Biochemist: The target is a ubiquitin-like domain-containing protein from Lymnaeoidea: MSSSTSTYFDDDEGPREISGFVSLELILQHGHHGTASVFRVEFPLFSSIKLLKKDMEPRIKVKPEFQEWFYKGILLKDDDTMLSLKVNVDDKIVVKERT

The starting nanobody, numbered sequentially along its chain, is: QVQLVESGGGLVQAGDSLRLSCAASGRIFSMGDAAWFRQAPGKEREFVAAINTRDGSTYYADSVRGRFTISKDNAKNTVNLRMNSLKSEDTAIYYCAAELFYIAEVSVDESEWAYWGQGTQVTVSS

Predicted starting complex, target first:
């Protein structure tokens, strides 16, 4: 017999049918010396930038409220998703620490 | 908010097997990378095993390689640790850790994991 799909709700992210990931480079720019750390990540298409900031905090050591995420030079909003931004495979997202 | 819940701990004898499970609760279930850590009395928390749940790649601490198996159960949406040939030195609190994304190299550094369970006690008597 067919299985059923469970859907979870989060007020921040809406309905959850989990599908697809996009492989991209997340580039953390360190402040004073211009050095960068590069992370090859696969982000879920429907996860908000807000959630991804919280997810990345332990790896990049910057609290979400101080993370500024940029795609093609444009500051991302917390409600954006990889899908809404139309991020393609191997695109780059730049994270800067707000001073 | 994601919460991880471990289950399956208990008291067993050396040589026995035990299966731990880790389930995510909350808004989105799909765990990305997942890991097990453990902390024995008087010791620092140490890496045990990790899995990239998308491609199934697994990673083990040398102390458990060949005895422990980490796996994903897609039907139950859990990450499991089967522990065979348990020894008294395996006595510890076992913690599940996870991220909602996949990264090329899973980390053995506990400070790099976003979500943690409360732990489940495993006691191996001789």
């Amino acid at each position: 017999m067919s299985s059923s799909t469970s859907t979870y709700f989060d007020d921040d992210e809406g309905p959850r049918e989990i599908s697809g990931f996009v492989s991209l480079e997340l580039i953390l720019q360190h402040g004073h010396h211009g050095t960068a750390s590069v992370f090859r990540v696969e982000f879920p298409l429907f996860s908000s930038i807000k959630l991804l900031k919280k997810d990345m905090e332990p790896r990049i050591k910057v609290k979400p409220e101080f993370q500024e995420w940029f795609y093609k030079g444009i500051l991302l909003k917390d409600d954006d998703t990889m899908l809404s931004l139309k991020v393609n495979v191997d695109d780059k997202i730049v994270v800067k620490e707000r001073t | 908010q994601v919460q991880l819940v471990e289950s399956g701990g208990g008291l067993v004898q050396a040589g026995d097997s035990l299966r731990l499970s880790c389930a995510a609760s909350g808004r989105i279930f799909s765990m990305g990378d997942a890991a097990w850590f453990r902390q024995a009395p008087g010791k620092e928390r140490e890496f045990v095993a990790a899995i990239n749940t998308r491609d199934g790649s697994t990673y083990y601490a040398d102390s458990v390689r060949g005895r422990f198996t980490i796996s994903k159960d897609n039907a139950k949406n859990t990450v499991n640790l089967r522990m065979n040939s348990l020894k008294s030195e395996d006595t510890a609190i076992y913690y599940c850790a996870a991220e909602l994304f996949y990264i090329a190299e899973v980390s053995v550094d506990e400070s790099e994991w976003a979500y943690w369970g409360q732990g489940t006690q495993v006691t191996v008597s001789s």

Structural biologist: Every structure and binding outcome we discuss is computed rather than measured.

Biochemist: Would I103E/S111W make the binder better?

Structural biologist: Probably not; its predicted binding is worse. In the parent sequence, binder Ile103 rests against target Arg59, and binder Ser111 hydrogen-bonds to target Lys61. The mutant has no reliable placement on the target. Lost nonpolar packing or the bulk of tryptophan could be responsible.

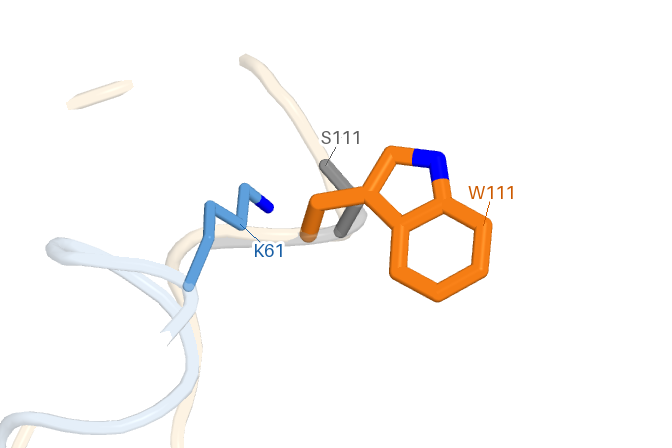
S111W is overlaid on the parent pose near target Lys61, with the old side chain gray, the new one orange and the target blue. These views use one predicted model apiece and draw its polar contacts as dashes; some don't hold up in repeat predictions, and the text doesn't count them.

Biochemist: How does F29I/Y115H stack up against the parent sequence?

Structural biologist: Roughly level in predicted binding, so it is not kept. Binder Ile29 gains a glancing contact with target Arg16. Where binder Tyr115 grazes target Leu51 and Asp55, histidine hydrogen-bonds to Asp55. The binder shifts, and target Arg59 trades a salt bridge with binder Glu112 for a backbone hydrogen bond with binder Glu105, so gains and losses may cancel.

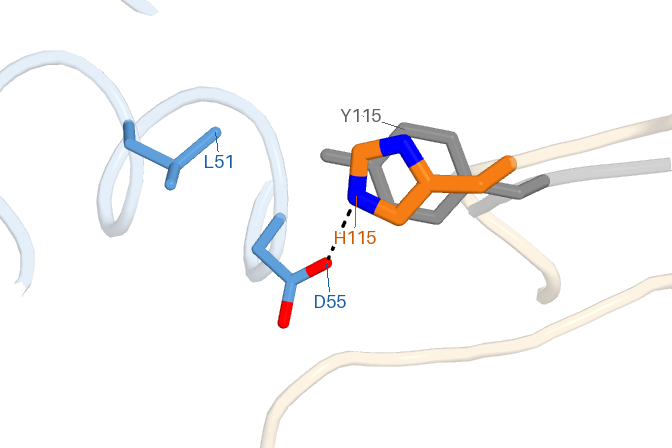
Y115H is shown with target Leu51 and Asp55.

Biochemist: Is I28L/F29H harmful or helpful?

Structural biologist: Neither, the predictions suggest, and the parent sequence stays. These CDR1 positions make no consistent target contact before or after. Elsewhere, binder Leu100 loses its backbone hydrogen bond to target Asp55, and binder Ala114 stops packing against target Asp55 and Pro58, at no evident cost.

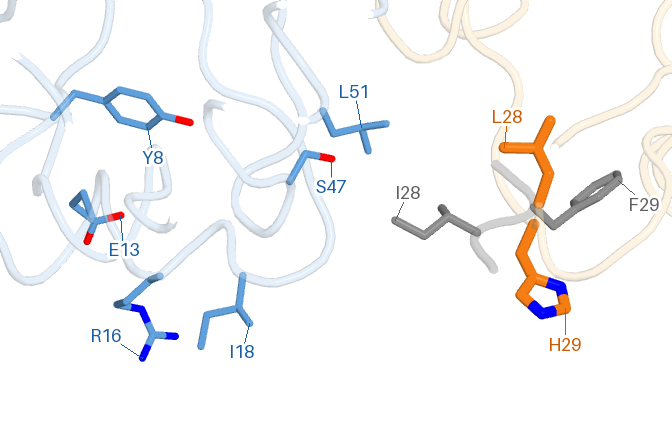
I28L/F29H appears with target Tyr8, Glu13, Arg16, Ile18, Ser47 and Leu51.

Biochemist: How should F101T/S107Y rank against the parent sequence?

Structural biologist: Below it in predicted binding. Binder Phe101 nestles against target Phe43, Asp55 and Met56, while binder Ser107 only brushes target Arg59. No convincing complex emerges for the mutant. A small, polar threonine is plausibly a poor cover for that largely hydrophobic patch, though the new tyrosine may contribute.

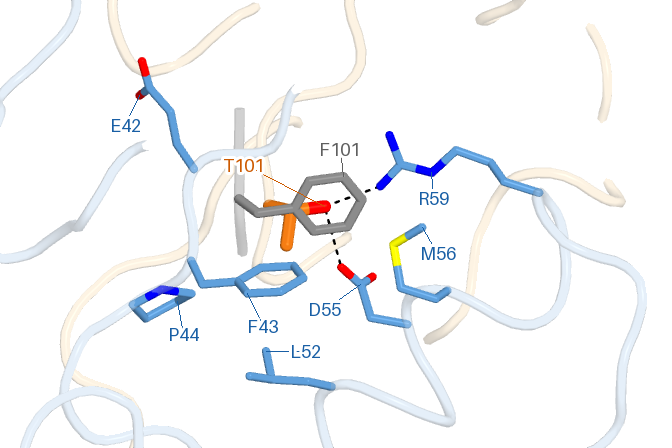
F101T is shown among target residues including Phe43, Asp55 and Met56.

Biochemist: Would L100Y/S107L/W113I improve the binder?

Structural biologist: Probably not; it is modelled as worse, with no dependable binding position. Binder Leu100 packs against target Leu51 and Asp55 and makes a backbone hydrogen bond to the latter. Binder Ser107 and Trp113 merely skim target Arg59 and Pro58, respectively. Tyrosine may not fit the leucine's space, but the three effects cannot be separated.

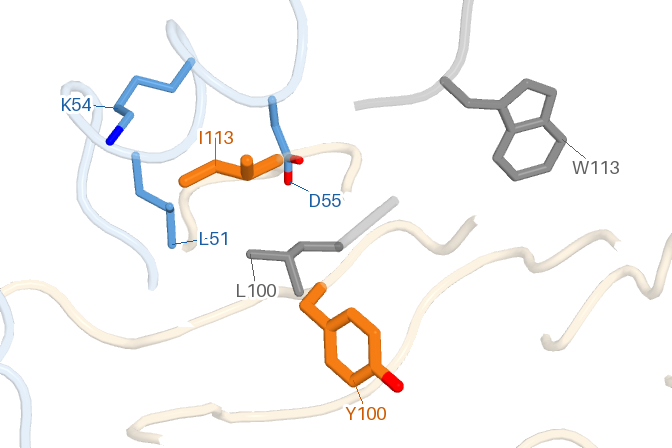
L100Y/W113I is overlaid on the parent pose beside target Leu51, Lys54 and Asp55.

Biochemist: How does G26F/S111I compare with the parent sequence?

Structural biologist: It falls behind in the predictions, and its placement is uncertain. Isoleucine lacks the hydroxyl of binder Ser111, which hydrogen-bonds to target Lys61. Binder Gly26 has no stable target contact, although replacing a flexible glycine could reshape CDR1.

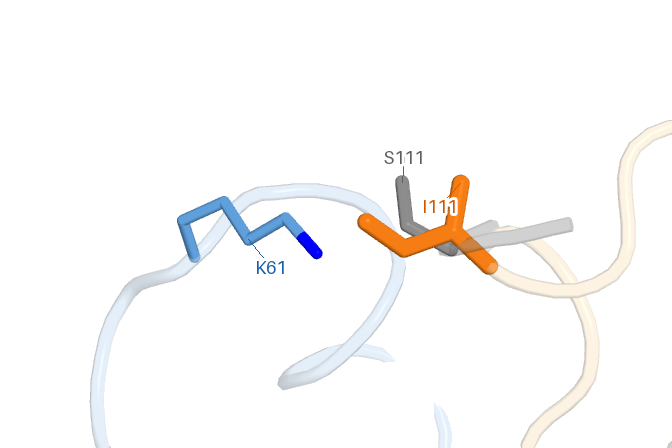
S111I is drawn beside target Lys61.

Biochemist: Does R27M/V106R hurt or help?

Structural biologist: It is predicted to hurt. Neither binder Arg27 nor Val106 consistently touches the target, and the mutant gives no trustworthy complex, so the contacts do not explain this result.

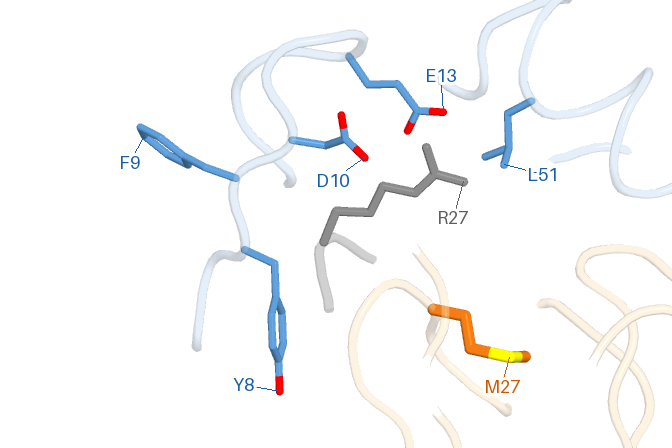
R27M is overlaid on the parent pose with target Tyr8, Phe9, Asp10, Glu13 and Leu51.

Biochemist: Where does I28T/Y102D/A114V rank?

Structural biologist: Below the parent sequence in expected binding, without a clear docking position. Binder Tyr102 lies against target Phe21 and Glu42, and its backbone hydrogen-bonds to that of Glu42. Aspartate would remove the ring and put a negative charge beside the glutamate. Valine might also crowd target Asp55 and Pro58, where binder Ala114 sits. Binder Ile28 has no regular contact to lose.

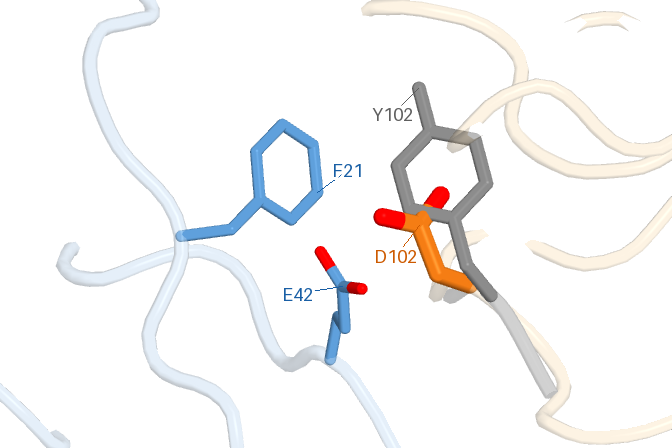
Y102D is overlaid on the parent pose beside target Phe21 and Glu42.

Biochemist: Would I28T/I103V make a better binder?

Structural biologist: Probably not; predicted binding looks unchanged, so it is not adopted. Binder position 28 still has no lasting contact, and valine keeps the isoleucine's packing against target Arg59. The binder shifts, bringing its Phe101 against that arginine too. A smaller hydrophobic side chain seems acceptable at 103.

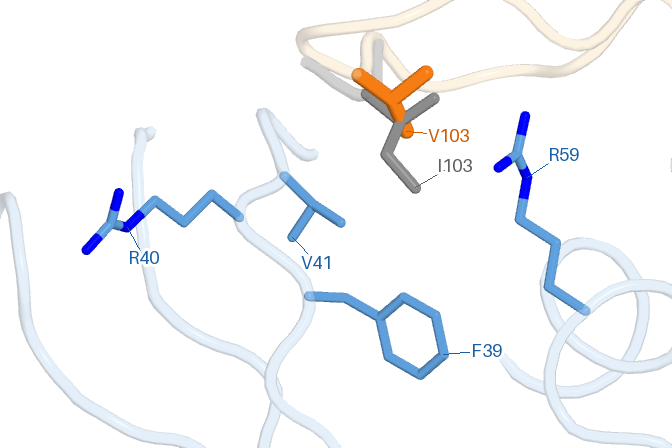
I103V is shown with target Phe39, Arg40, Val41 and Arg59.

Biochemist: How does S30D/Y102L stack up?

Structural biologist: Behind the parent sequence, as modelled, and it cannot be placed reliably. Binder Ser30 grazes target Phe21, while binder Tyr102 packs against both that residue and target Glu42. Leucine is hydrophobic but lacks a flat ring, which may matter here. Alternatively, the new aspartate may be unwelcome near Phe21.

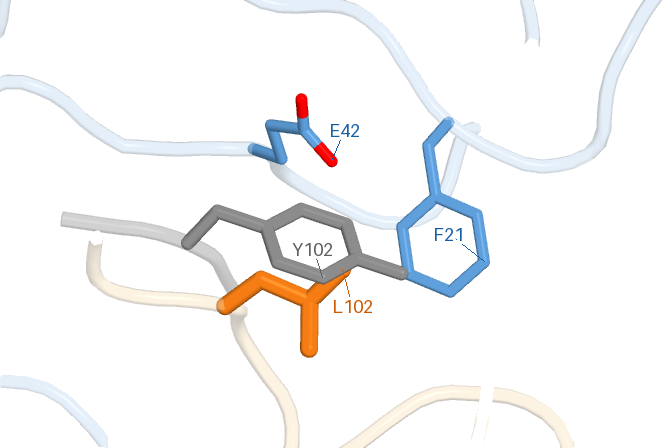
Y102L appears beside target Phe21 and Glu42.

Biochemist: Is R27V/I28Y harmful or helpful?

Structural biologist: Harmful, according to the predictions, which find no well-defined complex. Neither original binder residue holds a steady target contact, so the interface offers no direct explanation.

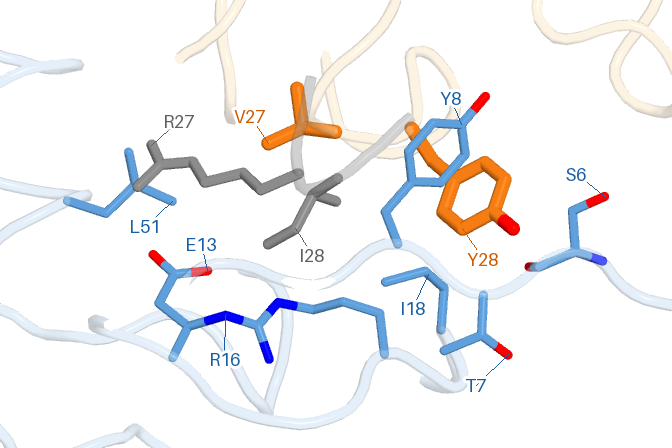
R27V/I28Y is overlaid on the parent pose with target residues including Tyr8, Glu13, Arg16 and Ile18.

Biochemist: How should F101I/Y115I be ranked?

Structural biologist: Below the parent sequence in computed binding, with its orientation unresolved. Isoleucine branches close to the backbone and may not reach target Phe43 and Met56 as binder Phe101 does. The other mutation replaces binder Tyr115, which lightly touches target Leu51 and Asp55, and could share the blame.

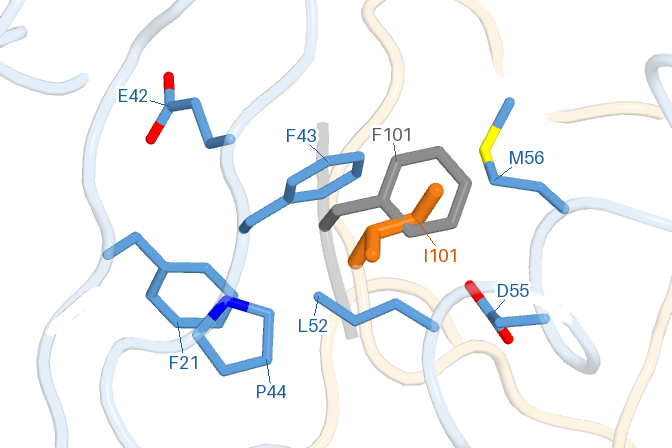
F101I is drawn with target residues including Phe43, Leu52, Asp55 and Met56.

Biochemist: Would R27Q/F101L/S107R improve matters?

Structural biologist: Probably not; the prediction is worse and gives no secure placement. Leucine may fit target Phe43 and Met56 less well than binder Phe101 does. Arginine replacing binder Ser107 could repel nearby target Arg59. Binder Arg27, though without a steady contact, is also gone, so the cause stays open.

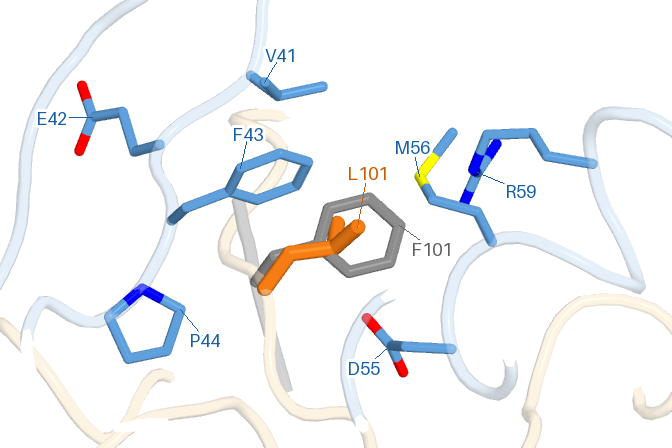
F101L is shown with target residues including Phe43, Asp55, Met56 and Arg59.

Biochemist: How does R27M/E99N fare against the parent sequence?

Structural biologist: It is predicted to trail, with no credible bound arrangement. Binder Glu99 forms a salt bridge with target Arg59, which neutral asparagine cannot reproduce. However, every mutant replacing binder Arg27 has ranked lower, so the bridge need not be the reason.

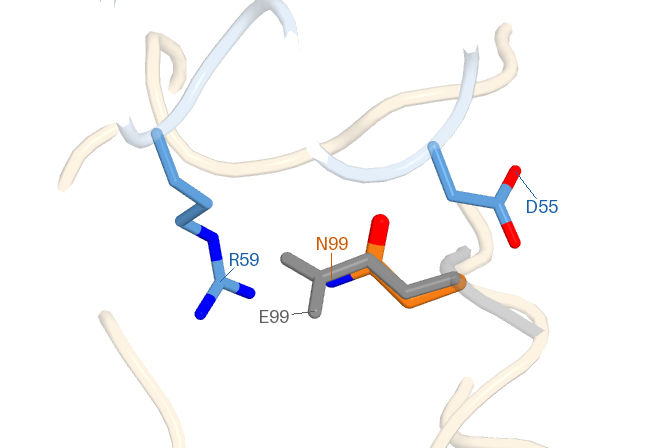
E99N appears with target Asp55 and Arg59.

Biochemist: Is I28L/E99L/F101M harmful or helpful?

Structural biologist: Helpful, by prediction, and it becomes the parent sequence. Binder Met101 keeps the phenylalanine's contacts with target Phe43, Asp55 and Met56, adding target Val41 and a backbone hydrogen bond to Asp55. Its flexible, unbranched chain may fit where threonine, isoleucine and leucine do not. Binder Leu99 gives up the salt bridge to target Arg59 and leans on Asp55, so that bridge appears dispensable. Binder Leu28 just reaches target Phe46.

The binder also shifts. Its Tyr115 now meets target Lys54 and hydrogen-bonds to the backbone of target Leu51, while its Ser111 loses its hydrogen bonds to target Lys61. No single mutation can take the credit.

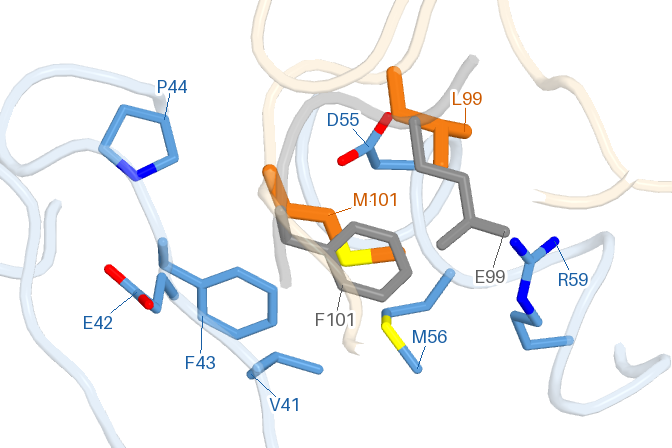
E99L/F101M is shown with target residues including Val41, Phe43, Asp55, Met56 and Arg59.

Biochemist: Where does R54Y/L100F/A114N rank against this new parent sequence?

Structural biologist: Far below it in predicted binding, with no reliable complex. Tyrosine cannot keep the salt bridge between binder Arg54 and target Glu42. Binder Leu100 fits against target Pro44, Leu51 and Asp55, and binder Ala114 against target Asp55 and Pro58, so larger side chains may crowd both sites.

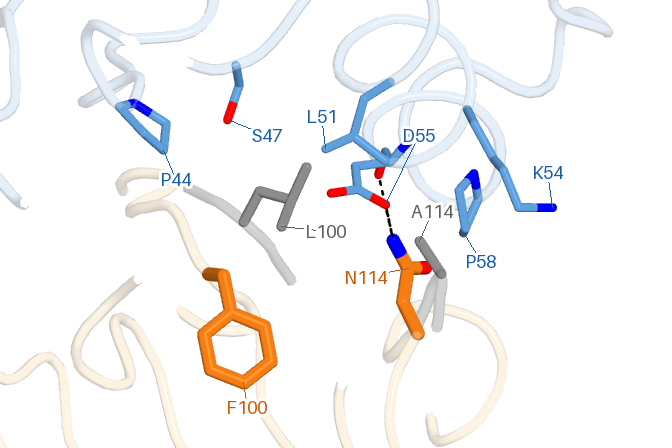
L100F/A114N is drawn with target Pro44, Ser47, Leu51, Lys54, Asp55 and Pro58.

Biochemist: Would S30K/E105W make the binder better?

Structural biologist: Probably not; it is modelled as far worse, and its position is uncertain. Binder Ser30 only skims target Phe21, as binder Glu105 does target Arg59. Added bulk or altered charge might interfere, but such light contacts do not explain so large a drop.

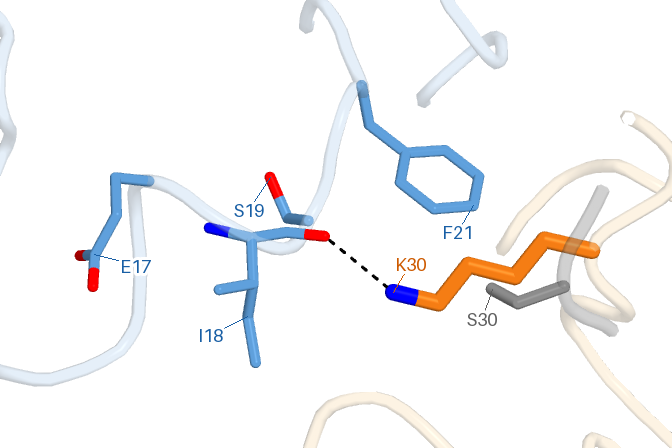
S30K appears with target Glu17, Ile18, Ser19 and Phe21.

Biochemist: How does F29H/Y115R stack up against the parent sequence?

Structural biologist: Far ahead in predicted binding, and it takes over as the parent sequence. Binder Arg115 loses the tyrosine's hydrogen bond to target Leu51 but still packs against target Lys54 and Asp55. It adds a salt bridge to Asp55, despite the like charge of Lys54 nearby. Binder position 29 merely swaps faint contacts with target Phe46 and Ser47 for one with Leu51.

Binder Met101 gains target Leu52 while losing target Val41 and its backbone hydrogen bond to Asp55. Binder Ile103 reaches target Met56, and binder Ala104 pairs its backbone with that of target Arg40. The salt bridge is a plausible driver, though Y115R is never tested alone.

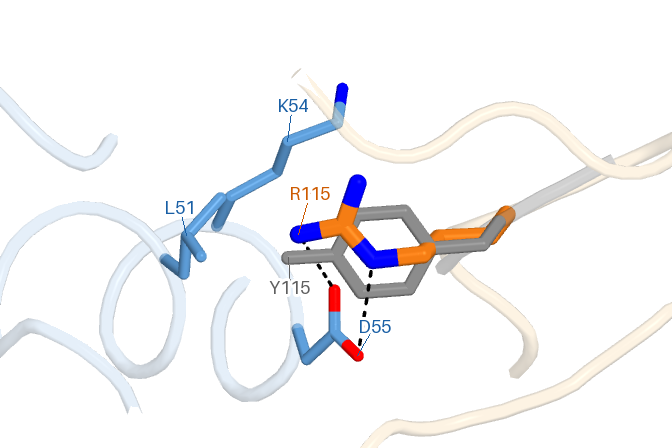
Y115R is shown with target Leu51, Lys54 and Asp55.

Biochemist: Does D33N/S111D hurt or help?

Structural biologist: It is predicted to help, and both mutations are kept. Binder position 33 has no steady contact either way. Binder Ser111 grazes target Pro58 and Lys61, whereas aspartate grazes only Pro58. Neighbouring binder Glu112 gains a salt bridge to Lys61 while losing its packing against target Arg59. Binder Ala114 trades target Asp55 for Lys54, and the backbone bond between binder Ala104 and target Arg40 disappears. The benefit therefore seems indirect.

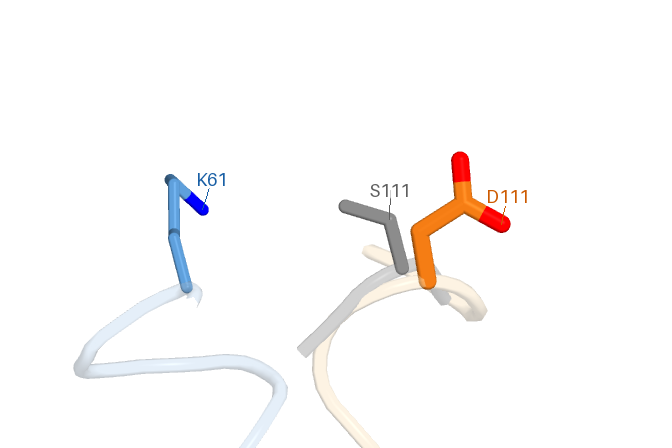
S111D is drawn with target Lys61.

Biochemist: Which design is best overall?

Structural biologist: The one carrying I28L/F29H/D33N/E99L/F101M/S111D/Y115R, predicted to bind far better than the start, with a confidently modelled interface: QVQLVESGGGLVQAGDSLRLSCAASGRLHSMGNAAWFRQAPGKEREFVAAINTRDGSTYYADSVRGRFTISKDNAKNTVNLRMNSLKSEDTAIYYCAALLMYIAEVSVDEDEWARWGQGTQVTVSS

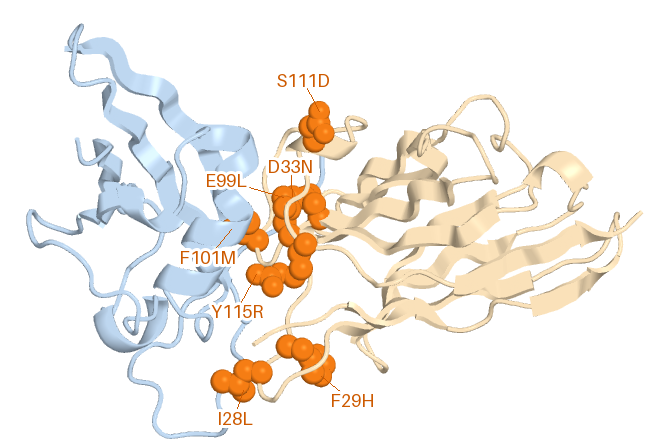
The final complex has the target in pale blue and the binder in pale orange, with side chains that differ from the start as orange spheres.

Biochemist: So what does this target want from a binder?

Structural biologist: The predictions favor a hydrophobic CDR3 stretch spanning the target's helix and strands. Binder Leu100 covers target Leu51 and Asp55, and a flexible methionine at 101 fits target Phe43, Leu52, Asp55 and Met56. The binder's aromatic Tyr102 lies against target Phe21 and pairs its backbone with target Glu42. An aliphatic residue at binder position 103 meets target Met56 and Arg59, and a small alanine at 114 sits against target Lys54 and Pro58.

Around that core they favor complementary charges: binder Arg54 with target Glu42, binder Arg115 with target Asp55, and binder Glu112 with target Arg59 and Lys61. Binder Glu105 adds a backbone hydrogen bond to Arg59.

On the binder, they disfavor branched side chains at 101, aromatic ones at 100, glutamate at 103, and added bulk at 30, 105, 107 or 114. Large hydrophobic residues at 111 and replacements of Arg27, Arg54 or Tyr102 also fare poorly. These mutations all come in combinations, so each warning remains an inference.